The starting design was a 117-residue nanobody directed at the energy transducer TonB from Mucilaginibacter. All structures here, and all verdicts on whether a swap helped, hurt or left binding alone, were computed rather than measured.

Target sequence: MKYLLIIICAFTYTSAKAQTDTLTAADTAVYIAVQQPVEFPGGPEKLKTTVAKMVRYPADAREKRIQGKVIVSFIVEKDGKLTHLKILQHLSDDTDAEALRVVGNLPKWKPGVQSGKVIRQEWTVAVPFYLGEFKMF

Starting nanobody: EVQLVESGGGLVQPGGSLRLSCAASGGDADLLVVGWFRQAPGKEREFVAAIRTLLGSTAYADSVKGRFTISADNSKNTAYLQMNSLKPEDTAVYYCAKQRFGGGLDWGQGTLVTVSS

Predicted complex (target, then binder):
């Protein structure tokens, strides 16, 4: 009886790890095929304004006039939480850290749905860092 | 607003090849995650292929593995679908789609591929 419980626990642990790795690593492109892809609350324009309000341009990056986009990928979990944040395109150490902070503090997303089931879906956003010409020096 | 324009469809004999293109322009035209879908008459739209352009990783439907190749050129905001060894069951309207920031997909208007003797 004790050995049977140990076997079941080991079997369960192995299955859970393999399932998690498969869902996170194996098939990001399958997430494009879903009937309802993920959605930020309020849609794409609300995401843009939310990100713009949250971004704090790092002082060193501003002084060095570093401009561009930081590309962040993440998984939208079945409960809408964002996990596995990863930078796919770097800009600078300070802007990269700020982009991770911004994305990490976004509210929950509406998760993707495939065949009536809520799924985990990988998604990607850009966090922009651009200096305006409105400030004349 | 993003605009996706597919091209390269046409009539081809079984065993032939076609190359589809999907060019993004306007608003947020970056092709970070982009794919191809197809819809045959009277059937549901189905996944064909996708690419994560920064990583280069790809995925394919089982029905096209080994025959179709997706690629992208980030400098041109363009994705490609090379279709080889075409079969009559590949006949469909092919659509390009890209992920939006904020969720959802942007779709092209489609390009017709007909595989017939």
């Amino acid at each position: 009886m004790k050995y049977l419980l140990i076997i079941i626990c080991a079997f369960t642990y192995t299955s859970a790890k393999a399932q998690t790795d498969t869902l996170t690593a194996a098939d990001t492109a399958v997430y494009i095929a879903v009937q309802q892809p993920v959605e930020f609350p309020g849609g794409p324009e609300k995401l843009k304004t939310t990100v713009a309000k949250m971004v704090r341009y790092p002082a060193d990056a501003r002084e060095k006039r570093i401009q561009g986009k930081v590309i962040v990928s993440f998984i939208v979990e079945k409960d809408g939480k964002l996990t596995h944040l990863k930078i796919l395109q770097h800009l600078s150490d300070d802007t990269d850290a700020e982009a991770l902070r911004v994305v990490g503090n976004l509210p929950k997303w509406k998760p993707g749905v495939q065949s009536g089931k809520v799924i985990r879906q990988e998604w990607t956003v850009a966090v922009p860092f651009y200096l305006g010409e409105f400030k004349m020096f | 607003e993003v605009q996706l324009v597919e091209s390269g469809g046409g009539l081809v004999q079984p065993g032939g090849s076609l190359r589809l293109s999907c060019a993004a322009s306007g608003g947020d035209a970056d092709l970070l995650v982009v794919g191809w879908f197809r819809q045959a008459p009277g059937k549901e739209r189905e996944f064909v292929a996708a690419i994560r352009t920064l990583l280069g990783s790809t995925a394919y439907a089982d029905s096209v593995k080994g025959r179709f190749t997706i690629s992208a050129d980030n400098s041109k905001n363009t994705a490609y679908l090379q279709m080889n060894s075409l079969k009559p069951e590949d006949t469909a309207v092919y659509y390009c789609a890209k992920q939006r920031f904020g969720g959802g997909l942007d779709w092209g208007q489609g390009t017709l591929v007909t595989v017939s003797s």

Numbering is sequential along each chain, not by an antibody scheme. The binder's CDR3 lay against target W123, and its G102 and G104 made backbone hydrogen bonds with target F40 and V38. CDR1 and CDR2 covered target I71 and L88 with leucines, while binder D30 and R52 formed salt bridges with target K69 and E122.

## Variant 1: L55->I/G102->R

Binder L55 in CDR2 rested on target L88, and G102 in CDR3 bonded to the target's F40 backbone. Swapping both was predicted to impair binding severely. No reliable pose emerged. Arginine may not have fitted where the backbones met, although the two swaps were not separated.

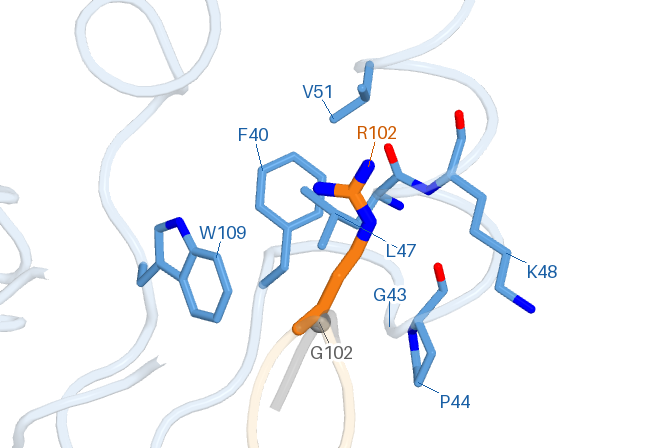
G102->R overlaid on the earlier pose near target F40, P44 and L47, with the old side chain gray, the new one orange and target residues blue. The close-ups each come from a single predicted structure, whose polar contacts are dashed; only those that persist from model to model count as bonds in the text.

## Variant 2: R100->G/L105->S

In CDR3, R100 leaned on target P44 and bonded through its backbone to W123, while L105 grazed target P37 and W123. Predicted affinity rose, making this the current lead. Both new residues made only faint contact, but the binder shifted: its Q99 gained hydrogen bonds to target E122 and T124, and its F101 moved from target V125 and A126 to P44. Shedding bulk perhaps let the loop resettle, though neither swap could be credited alone.

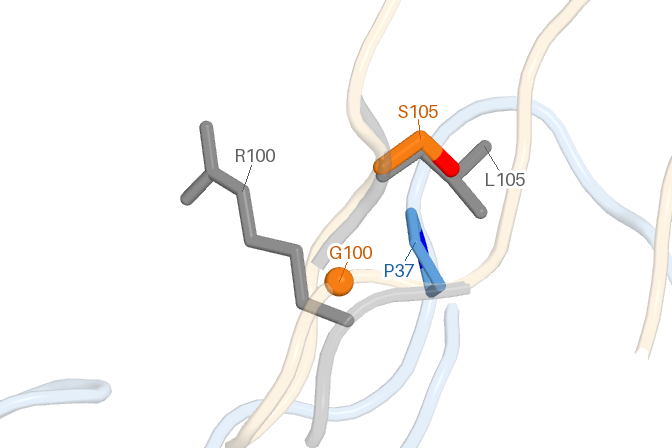
R100->G/L105->S near target P37, with the old binder overlaid on the new pose.

## Variant 3: T58->I/G100->W

Binder T58 in CDR2 only brushed target A18, as G100 did target W123. This variant was expected to be a much weaker binder. It could not be placed with confidence. Position 100 had accommodated a flexible arginine, so tryptophan's rigid bulk was a plausible culprit, but I58 may have contributed.

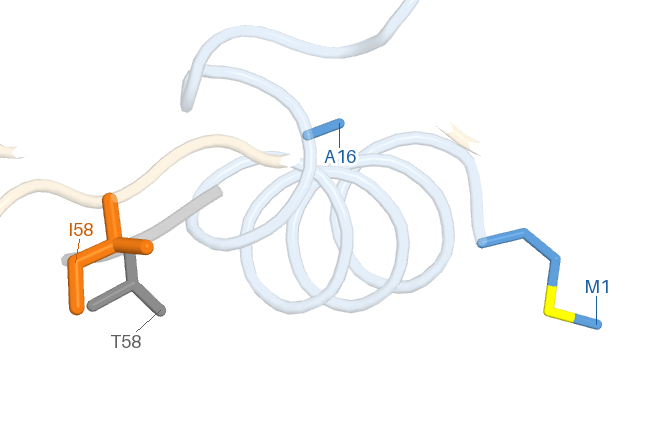
T58->I with target M1 and A16.

## Variant 4: F101->I

The ring of binder F101 lay against P44, L47 and K48 on a target helix. The swap was expected to reduce affinity. In a shifted pose, isoleucine kept P44 and K48 but lost L47, suggesting that a shorter, branched side chain covered this surface less well.

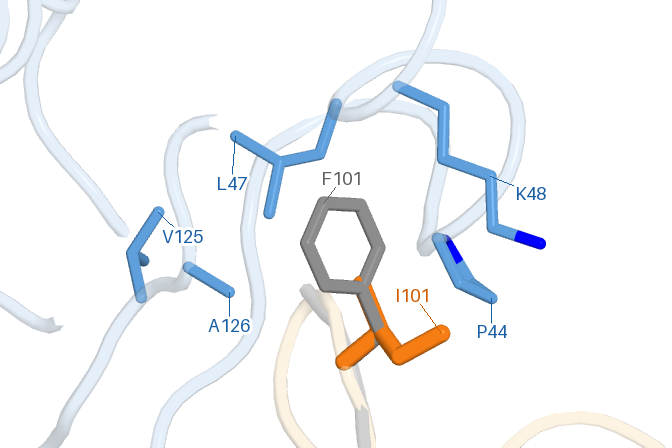
F101->I with target P44, L47 and K48.

## Variant 5: S105->Y

Binder S105 in CDR3 scarcely reached target P37. Tyrosine was predicted to improve binding and joined the current lead. It packed against target P37 and W123 and hydrogen-bonded to the V34 backbone, probably profiting from a broad ring tipped with a polar group. As the pose adjusted, binder G100 also gained a backbone bond to target W123.

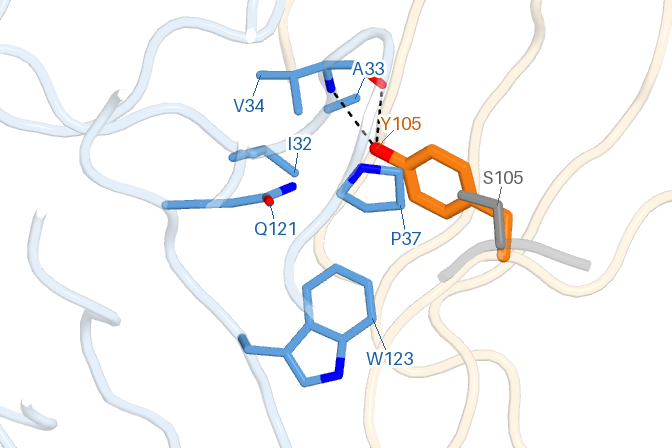
S105->Y with target V34, P37 and W123.

## Variant 6: L54->I/Q99->Y

Binder L54 in CDR2 touched target I71 and L88. In CDR3, Q99 rested on target W123 and bonded to the backbone at E122 and T124. Together the swaps were expected to enhance affinity, and both were carried forward.

I54 kept the same partners. Y99 packed against target W123 and T124 and bonded to the backbones of I32 and E122. Linking these two stretches of the target may explain the gain, though the tyrosine was not tested alone.

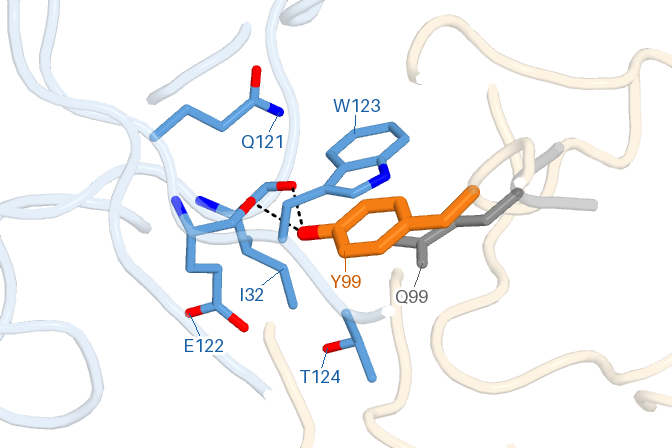
Q99->Y with target I32, E122, W123 and T124.

## Variant 7: L55->F/G103->A

Binder L55 sat on target L88, while G103 in CDR3 skimmed target V38, E39, W109 and W123. Predicted affinity fell sharply, and no dependable pose was found. Even a methyl group might have disturbed the glycine-rich turn, or phenylalanine might have crowded L88.

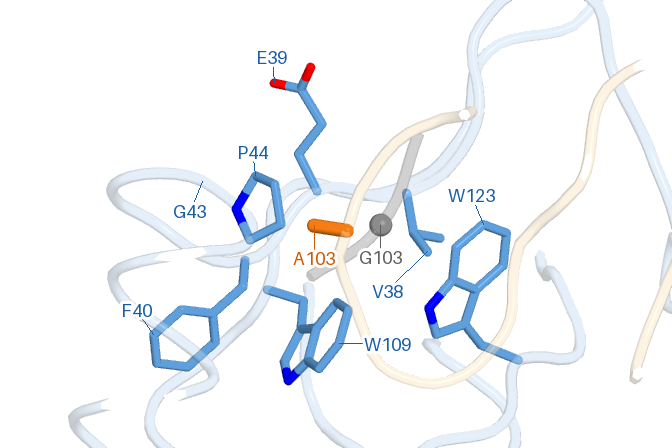
G103->A with target V38, E39, W109 and W123.

## Variant 8: L32->M/G102->S

Binder L32 in CDR1 spanned target I71, T124 and V125, and G102 held its backbone bond to target F40. A much weaker binder was predicted. Serine preserved that bond and added contacts with target G43, P44 and L47, but methionine retained only I71. The bond from binder G100 to target W123 also vanished. The new contacts apparently could not offset such losses.

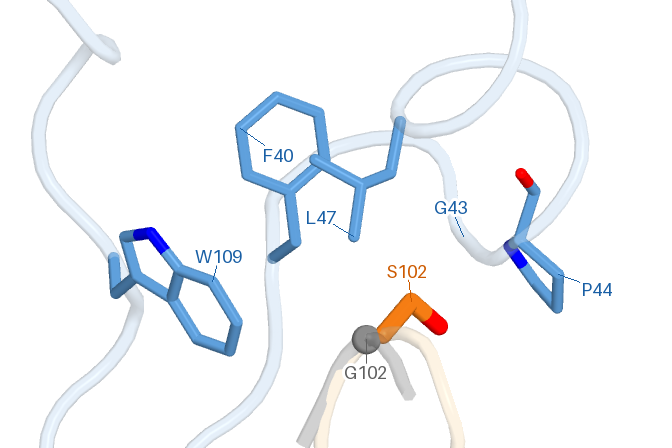
G102->S with target F40, G43, P44 and L47.

## Variant 9: T58->Y

In the current lead, binder T58 had no consistent target contact. Tyrosine here was predicted to impair binding. It found no steady partner either, and although the pose shifted, the contacts did not explain the decline.

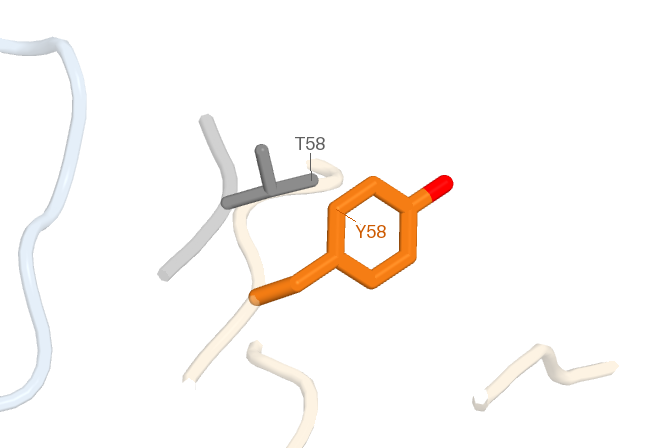
T58->Y, with no target residue near enough to draw.

## Variant 10: R52->I

Binder R52 in CDR2 lay against target I32 and formed a salt bridge with E122. This swap was expected to reduce affinity greatly. Isoleucine merely grazed target L88 and E122, and binder L32 slipped off target T124 and V125. The charge pair had probably helped hold the binder in position.

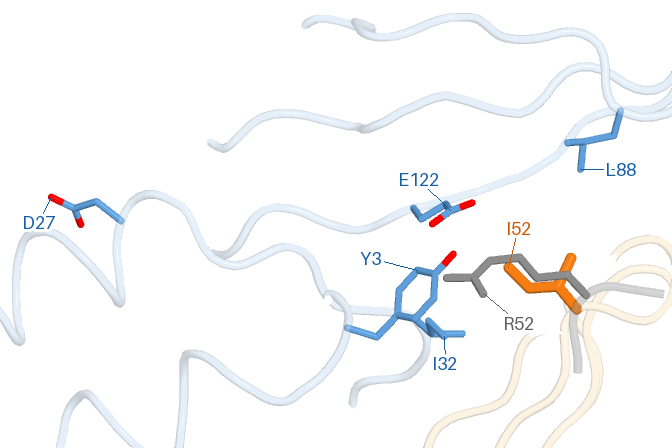
R52->I with target I32, L88 and E122.

## Variant 11: R52->S/Y99->R

Binder R52 and Y99 both engaged target I32 and E122, with Y99 also covering W123 and T124. Replacing them brought a steep fall in predicted affinity. S52 made no lasting contact, while R99 took over the E122 salt bridge and kept W123 but lost I32 and T124. Supplying the charge from CDR3 seemingly could not replace the earlier arrangement.

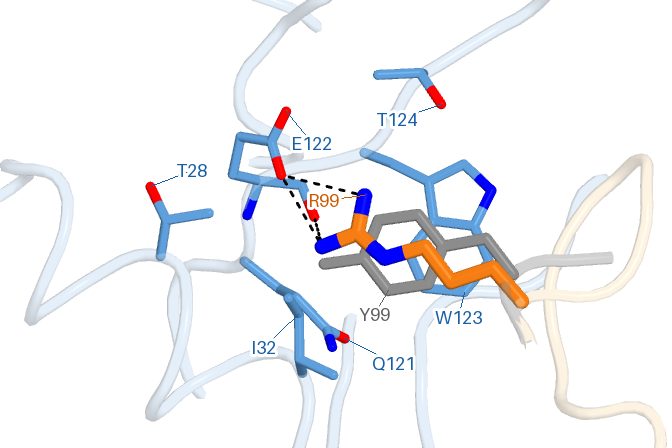
Y99->R with target I32, E122, W123 and T124.

## Variant 12: F101->I/Y105->S

Binder F101 now touched target L47, K48 and F137, while Y105 engaged target V34, P37 and W123. The variant was expected to be a far weaker binder. I101 made only glancing contacts, S105 held just P37, and binder L32 lost its packing on the target strands. This agreed with the earlier single swaps, which had favored a ring at each position.

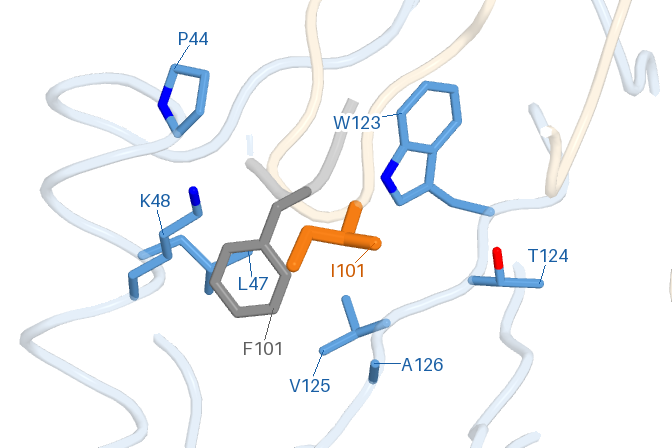
F101->I with target L47, T124, V125 and A126.

## Variant 13: D30->S/F101->Y

Binder D30 in CDR1 paired with target K69, and F101 lay on target L47, K48 and F137. Predicted affinity was essentially unchanged, so the current lead stayed. Serine gave up the salt bridge, while tyrosine kept the ring's partners and added packing and a backbone hydrogen bond at target A126. Either both swaps mattered little or their effects cancelled.

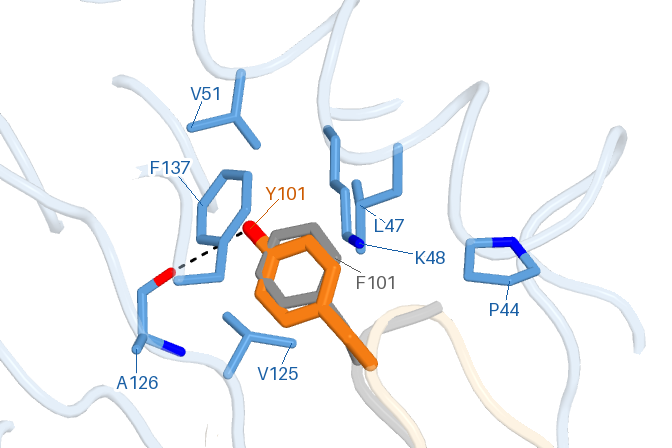
F101->Y with target L47, K48, A126 and F137.

## Variant 14: R52->H

Binder R52 contacted target I32 and the acidic E122. Histidine was predicted to impair binding. It hydrogen-bonded to target T124 instead, probably being too short and too seldom charged to reproduce the salt bridge.

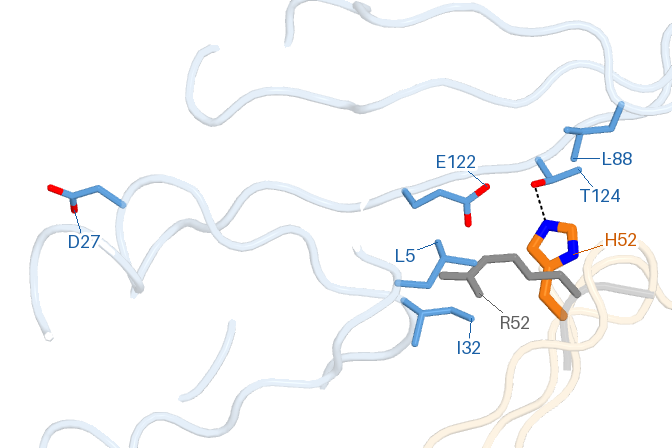
R52->H with target I32, E122 and T124.

## Variant 15: L32->F/T58->F

Binder L32 nestled against target I71, T124 and V125, whereas T58 had no regular partner. The pair was expected to reduce affinity substantially. F32 lost V125, F58 hardly reached target A25, and binder R52 and Y99 lost packing on target I32 and T124, respectively. A ring at 32 may have displaced its neighbors, but one at 58 had already been unfavorable alone.

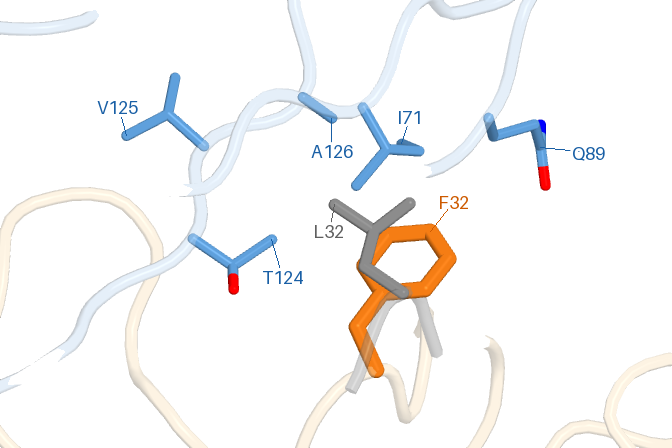
L32->F with target I71, T124 and V125.

## Variant 16: G103->R

Binder G103 lightly touched target V38, E39, W109 and W123. With arginine there, predicted affinity dropped steeply. No trustworthy pose remained. Together with the earlier alanine-containing variant, this suggested that the turn needed glycine's small size or backbone freedom.

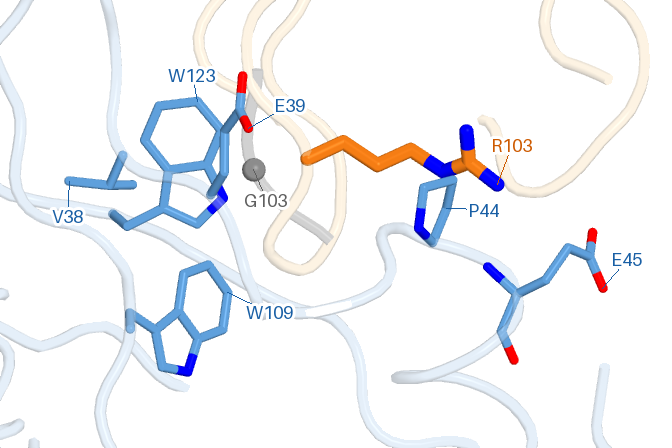
G103->R overlaid on the earlier pose near target V38, E39, W109 and W123.

## The resulting design

Variant 6 was the best overall, with a confidently modelled interface and far stronger predicted binding than the start. Its net swaps were L54->I/Q99->Y/R100->G/L105->Y.

Final nanobody: EVQLVESGGGLVQPGGSLRLSCAASGGDADLLVVGWFRQAPGKEREFVAAIRTILGSTAYADSVKGRFTISADNSKNTAYLQMNSLKPEDTAVYYCAKYGFGGGYDWGQGTLVTVSS

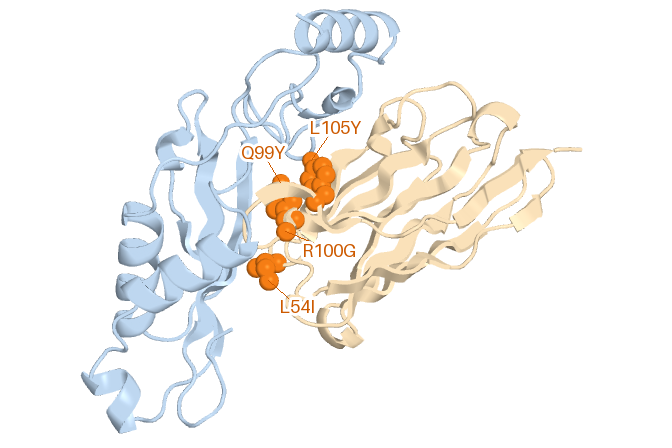
The whole final complex, with the target pale blue, the binder pale orange and side chains that differ from the start as orange spheres.

Against this target, the predictions favored a CDR3 that combined aromatic rings with glycines. Binder tyrosines at 99 and 105 packed against target W123 while bonding to the target backbone, and phenylalanine, or possibly tyrosine, at 101 covered the helix at target L47 and K48. Glycines at 100 and 102 to 104 appeared to let the backbones approach closely. Outside CDR3, the preferred binder had arginine at 52 for target E122, and leucine or isoleucine on the strands around target I71 and L88, specifically L32, I54 and L55.

The predictions argued against removing R52, shrinking the rings at 101 and 105, or enlarging G103 or T58. Swaps at binder 32, 55 and 102 also looked risky, although each was tried only alongside another change.